# Heavy and light chain mutations in an antibody Fv against a FeoA-like protein

The target is the ferrous iron transporter FeoA-like domain-containing protein from Clostridia.

Target sequence: MQALSTAAPGKVYTIKWMFGLPEVLDIIRNCQIEEGSEIRVFEKFNGGLIIGNKHKRIAISDDAAARIQV

Starting Fv, numbered sequentially along each chain: VH: EVQLVESGGGLVQPGGSLRLSCAASGFSFYSVSMNWVRQAPGKGLEWVGEIRSKLDSYTTHYAESVKGRFTISRDDSKNSLYLQMNSLKTEDTAVYYCARLYRSNERYFTLAGGMDPWGQGTTVTVSS VL: DIVMTQTPLSLSVTPGQPASISCKSSQSLLLIVPLTGLNWVLQKPGQSPQRLIYEVSNRSSGVPDRFSGSGSGTDFTLKISRVEAEDVGVYYCMQYKGPVTFGQGTKLEIK

Predicted starting complex, target first:
């Protein structure tokens, strides 16, 4: 188990837990990214990462990603 | 499923007022930006304005053509979006659509899904 | 405001033939690499607008694979590989990097 902020690009992870502001988590969940979901890490950039699934890609900041366990 | 339903359109005289409503269901309304877009008869789409989510402090933005006359508000407890239109002009005659927009928040995320869904629209006619 | 310019504004196509619509923005639509804030929207006759393509090239659910989007920065293209009768309507590009703006629309007709 590791923070999503430490995940490697090109790899697939399963989300174990998500913490943070309810408003932030609900937006992420509306992108079909939630506990139990498989997500791919597409890229890492200075300050965050691009993650996604078959449906949507989003950029998530290191701050938000540090609160998601994979 | 995910739905947006506008209501409140009608016939109004120039200088009059009208209030439009948009009822949302099937998604987390409080967490998204909501927008009004209008379409005059035979014309293209024109953005009217936006009210952002609680995360962005409910800030509003308006097209110059309606600024000072139109006010967007929302009631997250009722999953409802409103457009108060005052000092109406004949050029405000249009079909008015509400639409969901996933706005990026610079602190937490960047979203690229854009504007989806759109409601069915409600017609406003401003005529003497 | 970011100005969106579409060409052509009207397009008449024989069924089965390809169609191409250009959209240019007055400034880059890059949100963060590679995410780009561009939708294509279709309004069929008598209907409300619907999202056709999001983030330049991703088809919305139910959109046939004969529709494709491409481009980057300020230059974007929507292509239909084989136009069908059901594709008639007005196509808009729109940006959501700033306050939302739309292109003028391209009316697609079957000849």
């Amino acid at each position: 188990m590791q923070a999503l902020s430490t995940a490697a690009p090109g790899k697939v992870y399963t989300i174990k837990w998500m913490f943070g502001l309810p408003e932030v988590l609900d937006i992420i969940r509306n992108c079909q990214i939630e506990e139990g979901s498989e997500i791919r890490v597409f890229e890492k950039f200075n300050g965050g990462l691009i993650i996604g699934n078959k449906h949507k890609r989003i950029a998530i900041s290191d701050d938000a990603a540090a609160r998601i366990q994979v | 499923e995910v739905q947006l339903v506008e209501s409140g359109g009608g016939l109004v005289q120039p200088g009059g007022s009208l209030r439009l409503s948009c009822a949302a269901s099937g998604f987390s309304f409080y967490s998204v930006s909501m927008n009004w877009v209008r379409q005059a008869p035979g014309k293209g789409l024109e953005w009217v304005g936006e009210i952002r989510s609680k995360l962005d402090s409910y800030t509003t933005h308006y097209a110059e053509s309606v600024k000072g006359r139109f006010t967007i508000s929302r009631d997250d407890s009722k999953n409802s979006l409103y457009l108060q239109m005052n000092s109406l002009k004949t050029e405000d005659t249009a079909v008015y659509y509400c639409a969901r927009l996933y706005r990026s928040n610079e602190r937490y995320f960047t979203l690229a899904g854009g504007m989806d869904p759109w409601g069915q629209g409600t017609t406003v006619t401003v005529s003497s | 405001d970011i100005v969106m310019t579409q060409t052509p504004l009207s397009l008449s196509v024989t069924p089965g033939q390809p169609a191409s619509i250009s959209c240019k923005s007055s400034q880059s639509l890059l949100l963060i690499v590679p995410l780009t804030g561009l939708n294509w929207v279709l309004q069929k006759p008598g209907q409300s607008p619907q999202r056709l393509i999001y983030e330049v090239s991703n088809r919305s659910s139910g959109v046939p694979d004969r529709f494709s989007g491409s481009g980057s920065g300020t230059d974007f293209t929507l292509k239909i590989s084989r136009v069908e009768a059901e594709d008639v309507g007005v196509y808009y590009c729109m940006q959501y990097k700033g306050p939302v703006t739309f292109g003028q629309g391209t009316k697609l007709e079957i000849k």

All structures and binding effects described here are computed rather than measured.

## Step 1: heavy K54->R

With heavy K54->R in CDR-H2, predicted binding to the target goes up. Lysine and arginine both form a salt bridge with E23 on a target helix, and the broader guanidinium group may meet the carboxylate more favorably. Elsewhere, heavy F109 gains contact with target I58, while heavy Y102 stops packing against target N30. The mutation is carried forward.

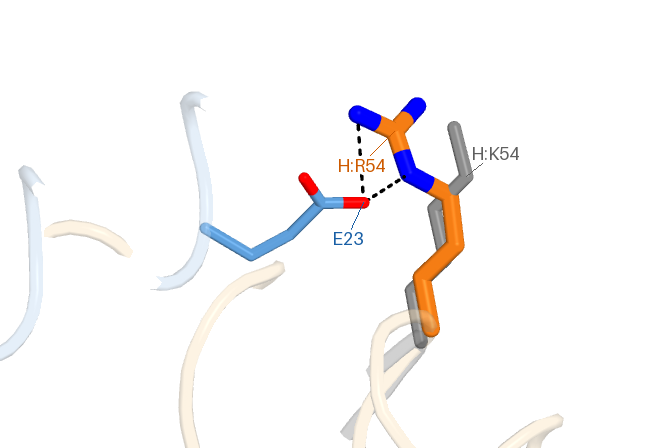
Heavy K54->R beside target E23, with the old side chain in gray, the new one in orange and the target in blue. Here and below, any dashes link polar atoms that lie close in one sampled model; only those that persist from model to model count as bonds in the text.

## Step 2: light L35->V

Light L35->V in CDR-L1 seems to diminish predicted affinity sharply. In the best design so far, the leucine rests against A59 on a target strand, whereas the valine variant cannot be placed reliably on the target. A shorter, beta-branched side chain may fail to reach the strand. Leucine stays.

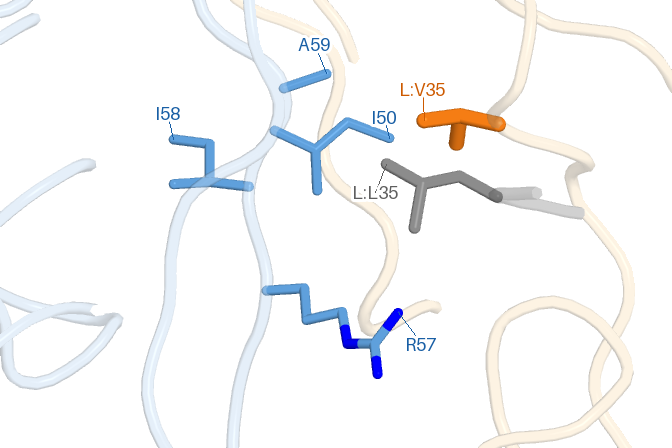
Light L35->V with target I50, R57, I58 and A59.

## Step 3: heavy V32->P

Heavy V32->P in CDR-H1 is of interest because it improves predicted binding. The valine only grazes target I27 and N30, and the proline has no consistent target contact. Around it, heavy Y102 gains packing against those two residues, heavy S31 replaces heavy Y30 in hydrogen bonding to target D26, and heavy Y108 loses target L21. The benefit is probably indirect, perhaps from proline restricting the loop's shape. This variant becomes the best design so far.

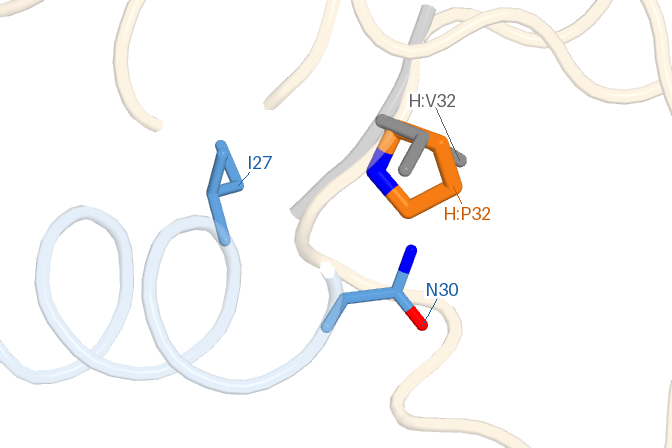
Heavy V32->P with target I27 and N30.

## Step 4: heavy F109->L

Where heavy F109->L is made in CDR-H3, modelled affinity falls. The phenylalanine lies against the helical target residues V24 and I27, and leucine keeps both while adding target I28 and I60. Heavy Y108 regains target L21, but heavy S31 loses its packing with target I27. Touching more residues does not ensure a better fit, and the flat aromatic ring may cover this hydrophobic patch better. Phenylalanine is retained.

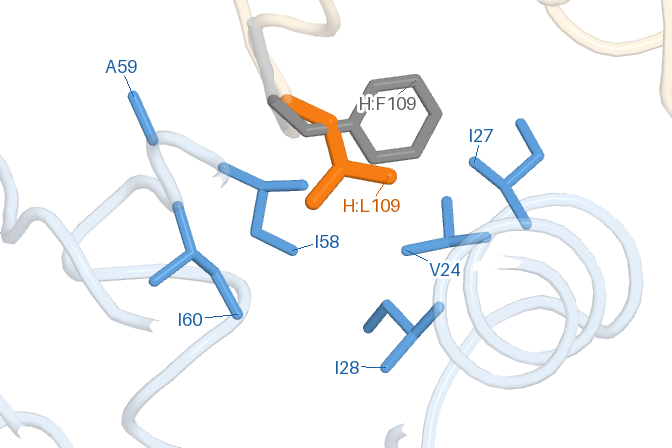
Heavy F109->L with target V24, I27, I28 and I58 through I60.

## Step 5: heavy F109->A

The computed effect of heavy F109->A is a large drop in affinity. Alanine removes the ring that covers target V24 and I27, and no dependable binding mode emerges. Together with the milder loss for leucine, this suggests that the position needs substantial hydrophobic bulk. The mutation is dropped.

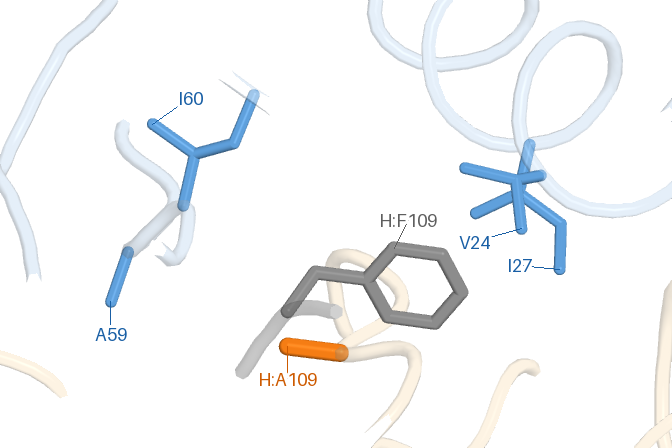
Heavy F109->A laid onto the earlier design's pose, with target V24, I27, A59 and I60.

## Step 6: light P34->S

The light P34->S variant gains predicted binding strength over the best design so far. This CDR-L1 position trades proline's nonpolar contact with target I50 for a hydrogen bond to the target strand residue E43. Neighboring light V33 now packs against target E43 and F45, and heavy Y30 takes over from heavy S28 and S31 in bonding to target D26. Serine plausibly helps by offering the carboxylate a donor and letting the loop settle against the strand. The mutation is kept.

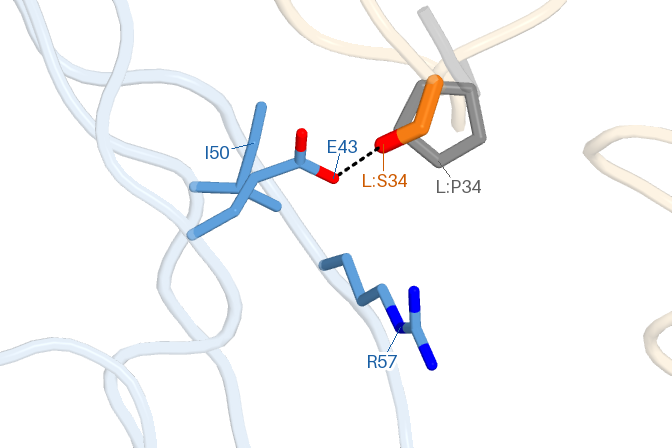
Light P34->S with target E43, I50 and R57.

## Step 7: heavy L111->Y

If heavy L111->Y is made in CDR-H3, predicted binding goes down steeply. Leucine spans I27 on a target helix and I58 on a target strand. Tyrosine keeps both, reaches target C31 and hydrogen bonds to target N30. However, heavy L55 loses target V24, heavy R107 loses its salt bridge to target D63, and bonding to target D26 shifts from heavy Y30 to heavy S28 and S31. The larger ring may fit only by displacing other parts of the interface. Leucine stays.

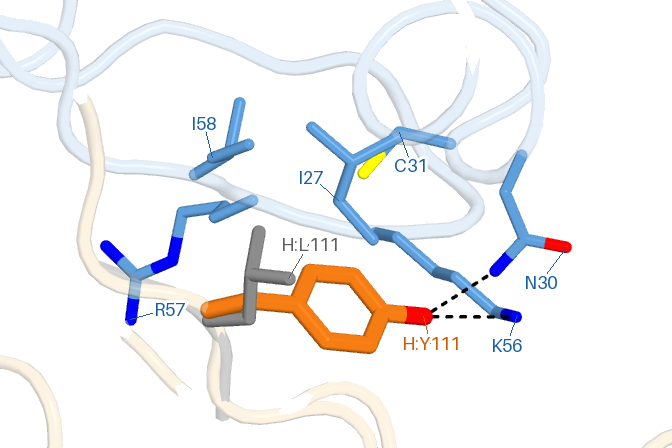
Heavy L111->Y with target I27, N30, C31 and K56 through I58.

## Step 8: heavy S31->Y

Heavy S31->Y in CDR-H1 appears to diminish modelled affinity greatly. The serine makes only glancing contact with target D26 and I27, and the tyrosine variant has no well-defined bound position. There may be too little room beside the helix for a ring. Serine is retained.

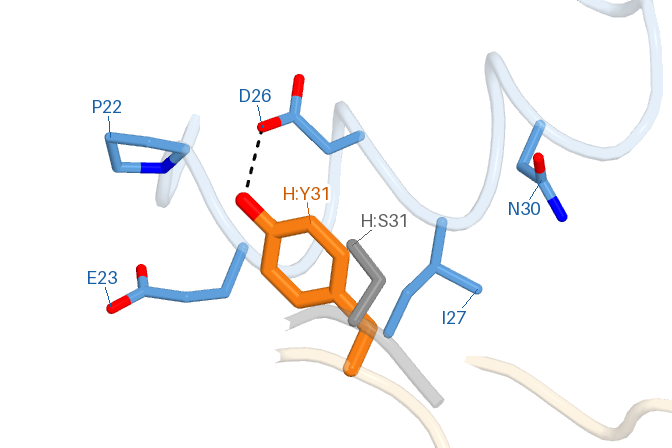
Heavy S31->Y with target P22, E23, D26, I27 and N30.

## Step 9: heavy R107->P

Heavy R107->P in CDR-H3 is of interest because it severely impairs predicted binding. Arginine provides a backbone hydrogen bond to target S61 and a salt bridge to target D63, while proline yields no reliable complex. Proline lacks both the charge and a backbone NH, and its rigid ring may distort the loop where it meets the target strand. The mutation is not kept.

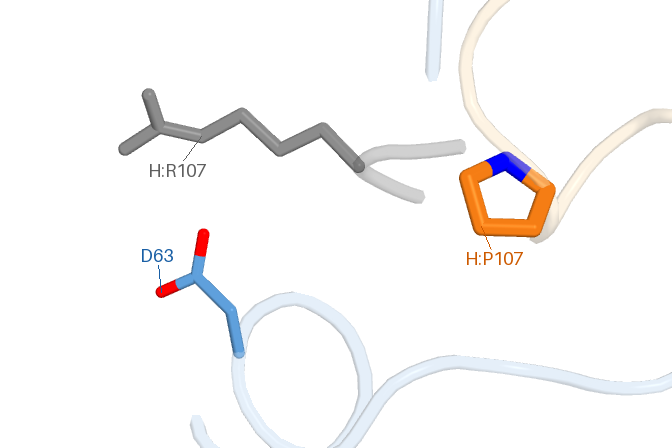
Heavy R107->P laid onto the earlier design's pose, with target D63.

## Step 10: heavy F109->A in the light S34 background

Where heavy F109->A is made in the design that now carries light S34, expected affinity again falls steeply. Without the ring against target V24 and I27, the Fv's placement is once more uncertain. The new light chain contacts apparently cannot make up for this loss, and phenylalanine stays.

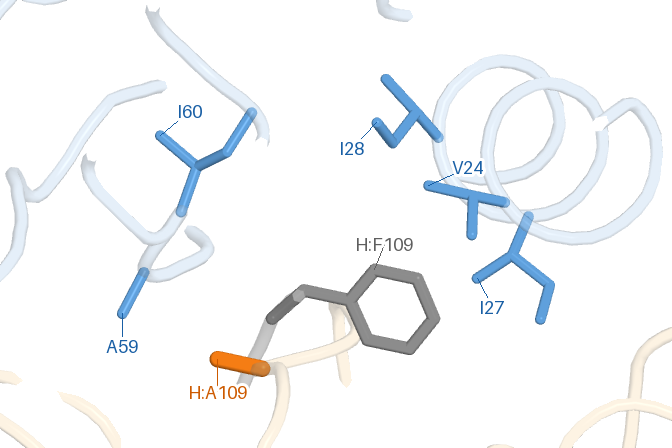
Heavy F109->A laid onto the earlier design's pose, with target V24, I27, I28, A59 and I60.

## Step 11: heavy S31->F

The effect of heavy S31->F is a much lower predicted affinity. Serine just brushes target D26 and I27, and phenylalanine, like tyrosine, leaves the complex without a trustworthy structure. The shared result points to ring bulk, rather than the tyrosine hydroxyl, as the likely problem. The mutation is dropped.

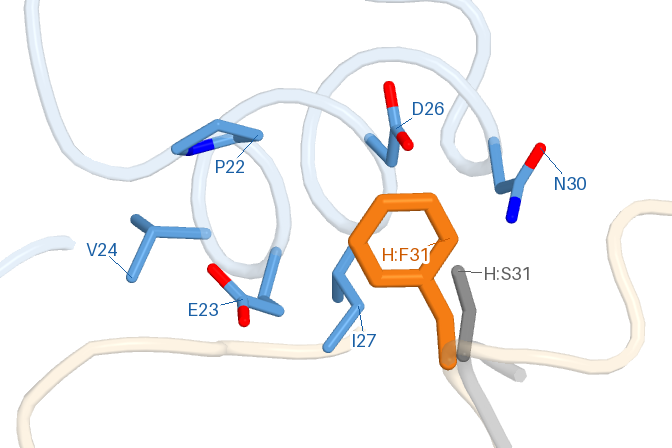
Heavy S31->F laid onto the earlier design's pose, with target P22 through V24, D26, I27 and N30.

## Step 12: heavy Y102->L

The heavy Y102->L variant loses a great deal of predicted binding strength against the best design so far. This CDR-H3 tyrosine packs against target N30, whereas leucine hardly reaches target I27 or N30. Light V33 also loses target E43, and heavy S28 and S31 replace heavy Y30 in bonding to target D26. The longer, flatter tyrosine probably makes a better partner for the asparagine amide, and it is retained.

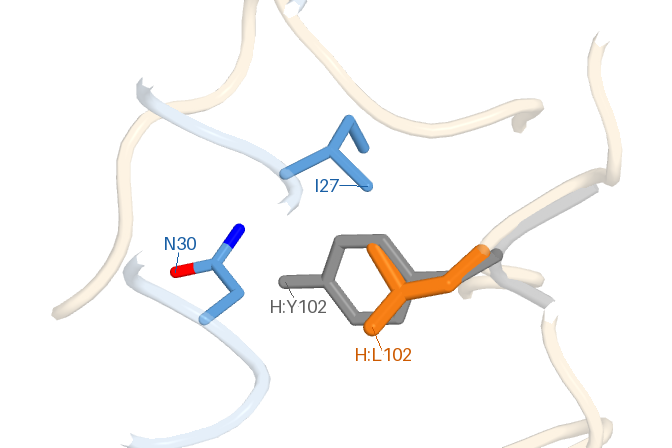
Heavy Y102->L with target I27 and N30.

## Step 13: heavy T110->Y

With heavy T110->Y in CDR-H3, predicted binding stays about the same. Both residues form a main-chain hydrogen bond with the backbone of target A59. Tyrosine adds packing against that alanine, while the salt bridge from heavy R107 to target D63 is lost. These changes may offset each other. The best design so far keeps threonine.

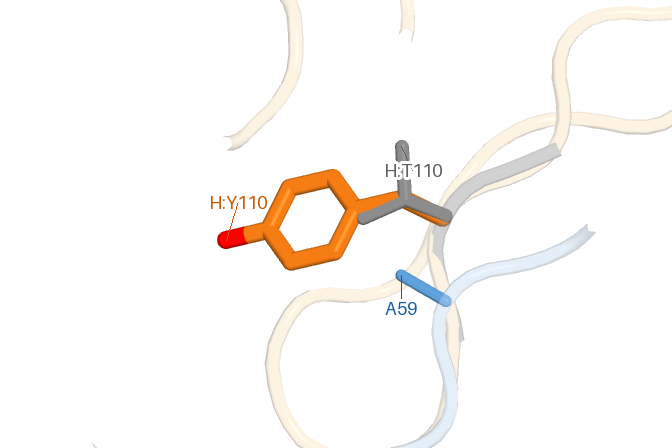
Heavy T110->Y with target A59.

## Step 14: heavy R107->N

Heavy R107->N seems to diminish computed affinity markedly. Asparagine only skims target S61, losing both the backbone hydrogen bond there and the salt bridge to target D63. Heavy Y108 also loses a backbone hydrogen bond to target S61, light L35 loses target I58, and light V33 shifts from target E43 to I50. Since step 13 loses the salt bridge at little net cost, disrupted backbone bonding may matter more than the missing charge. Arginine stays.

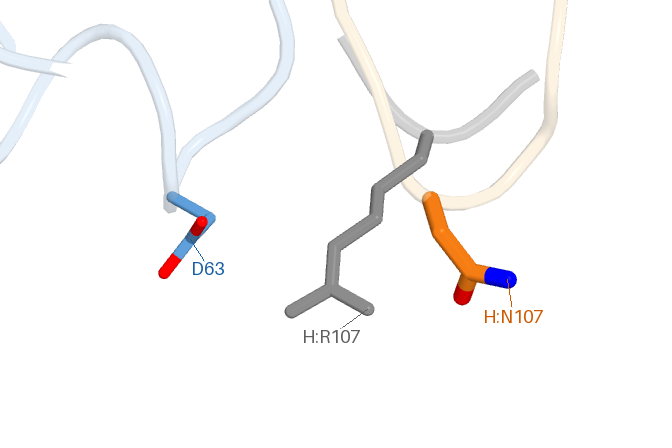
Heavy R107->N with target D63.

## Step 15: heavy T110->I

Heavy T110->I merits attention because it strongly impairs predicted binding. The main-chain hydrogen bond with target A59 persists. Elsewhere, light L35 loses target R57, light V33 moves from target E43 to I50, and heavy S28 gains a hydrogen bond to target D26. These contacts do not readily explain so large a loss, nor does size, since tyrosine is tolerated. Threonine is retained.

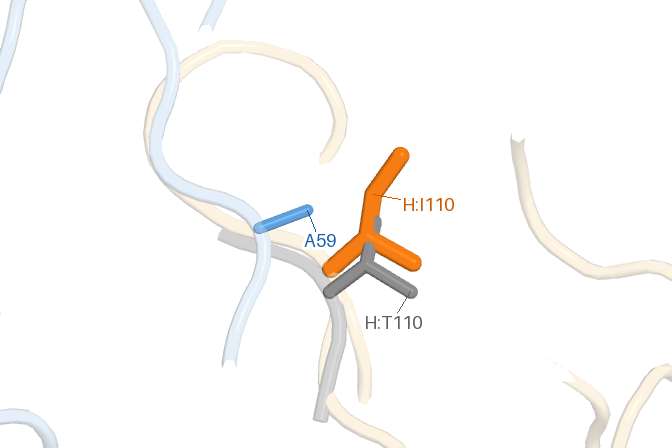
Heavy T110->I with target A59.

## Heavy K54->R, heavy V32->P and light P34->S together

The best design overall is the step 6 variant, which carries these three mutations. Its predicted binding is far better than that of the starting Fv, and its interface is modelled with confidence.

Final Fv: VH: EVQLVESGGGLVQPGGSLRLSCAASGFSFYSPSMNWVRQAPGKGLEWVGEIRSRLDSYTTHYAESVKGRFTISRDDSKNSLYLQMNSLKTEDTAVYYCARLYRSNERYFTLAGGMDPWGQGTTVTVSS VL: DIVMTQTPLSLSVTPGQPASISCKSSQSLLLIVSLTGLNWVLQKPGQSPQRLIYEVSNRSSGVPDRFSGSGSGTDFTLKISRVEAEDVGVYYCMQYKGPVTFGQGTKLEIK

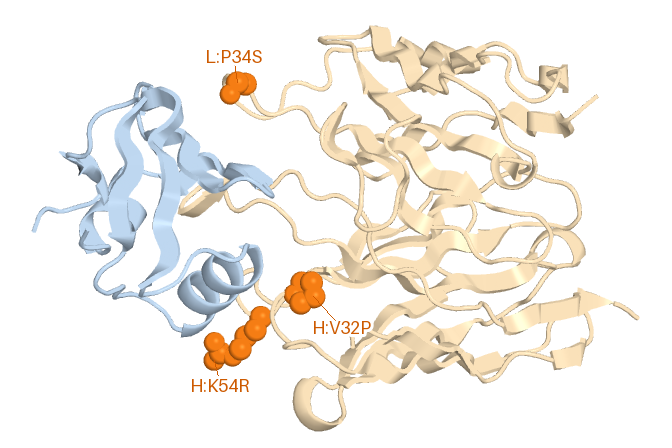
The final complex, with the target in pale blue, the Fv in pale orange and the side chains that differ from the start as orange spheres.

## What the predictions favor

The predictions favor a CDR-H3 that runs along a target strand, with heavy R107, Y108 and T110 making backbone hydrogen bonds to target S61 and A59. Its preferred side chains are an aromatic ring at heavy 109 over target V24 and I27, leucine at heavy 111 between target I27 and I58, tyrosine at heavy 102 against target N30, and arginine at heavy 107 near target D63.

Around this core, they favor arginine at heavy 54 opposite target E23, a small residue at heavy 31 and proline at heavy 32. In the light chain, they favor serine at 34 to hydrogen bond with target E43 and leucine at 35 to cover the target strands around A59.

They disfavor aromatic rings at heavy 31, smaller side chains at heavy 102, heavy 109 or light 35, proline or asparagine at heavy 107, isoleucine at heavy 110 and tyrosine at heavy 111. Extra local contacts alone are a poor guide, as heavy F109->L and heavy L111->Y both add them yet weaken predicted binding.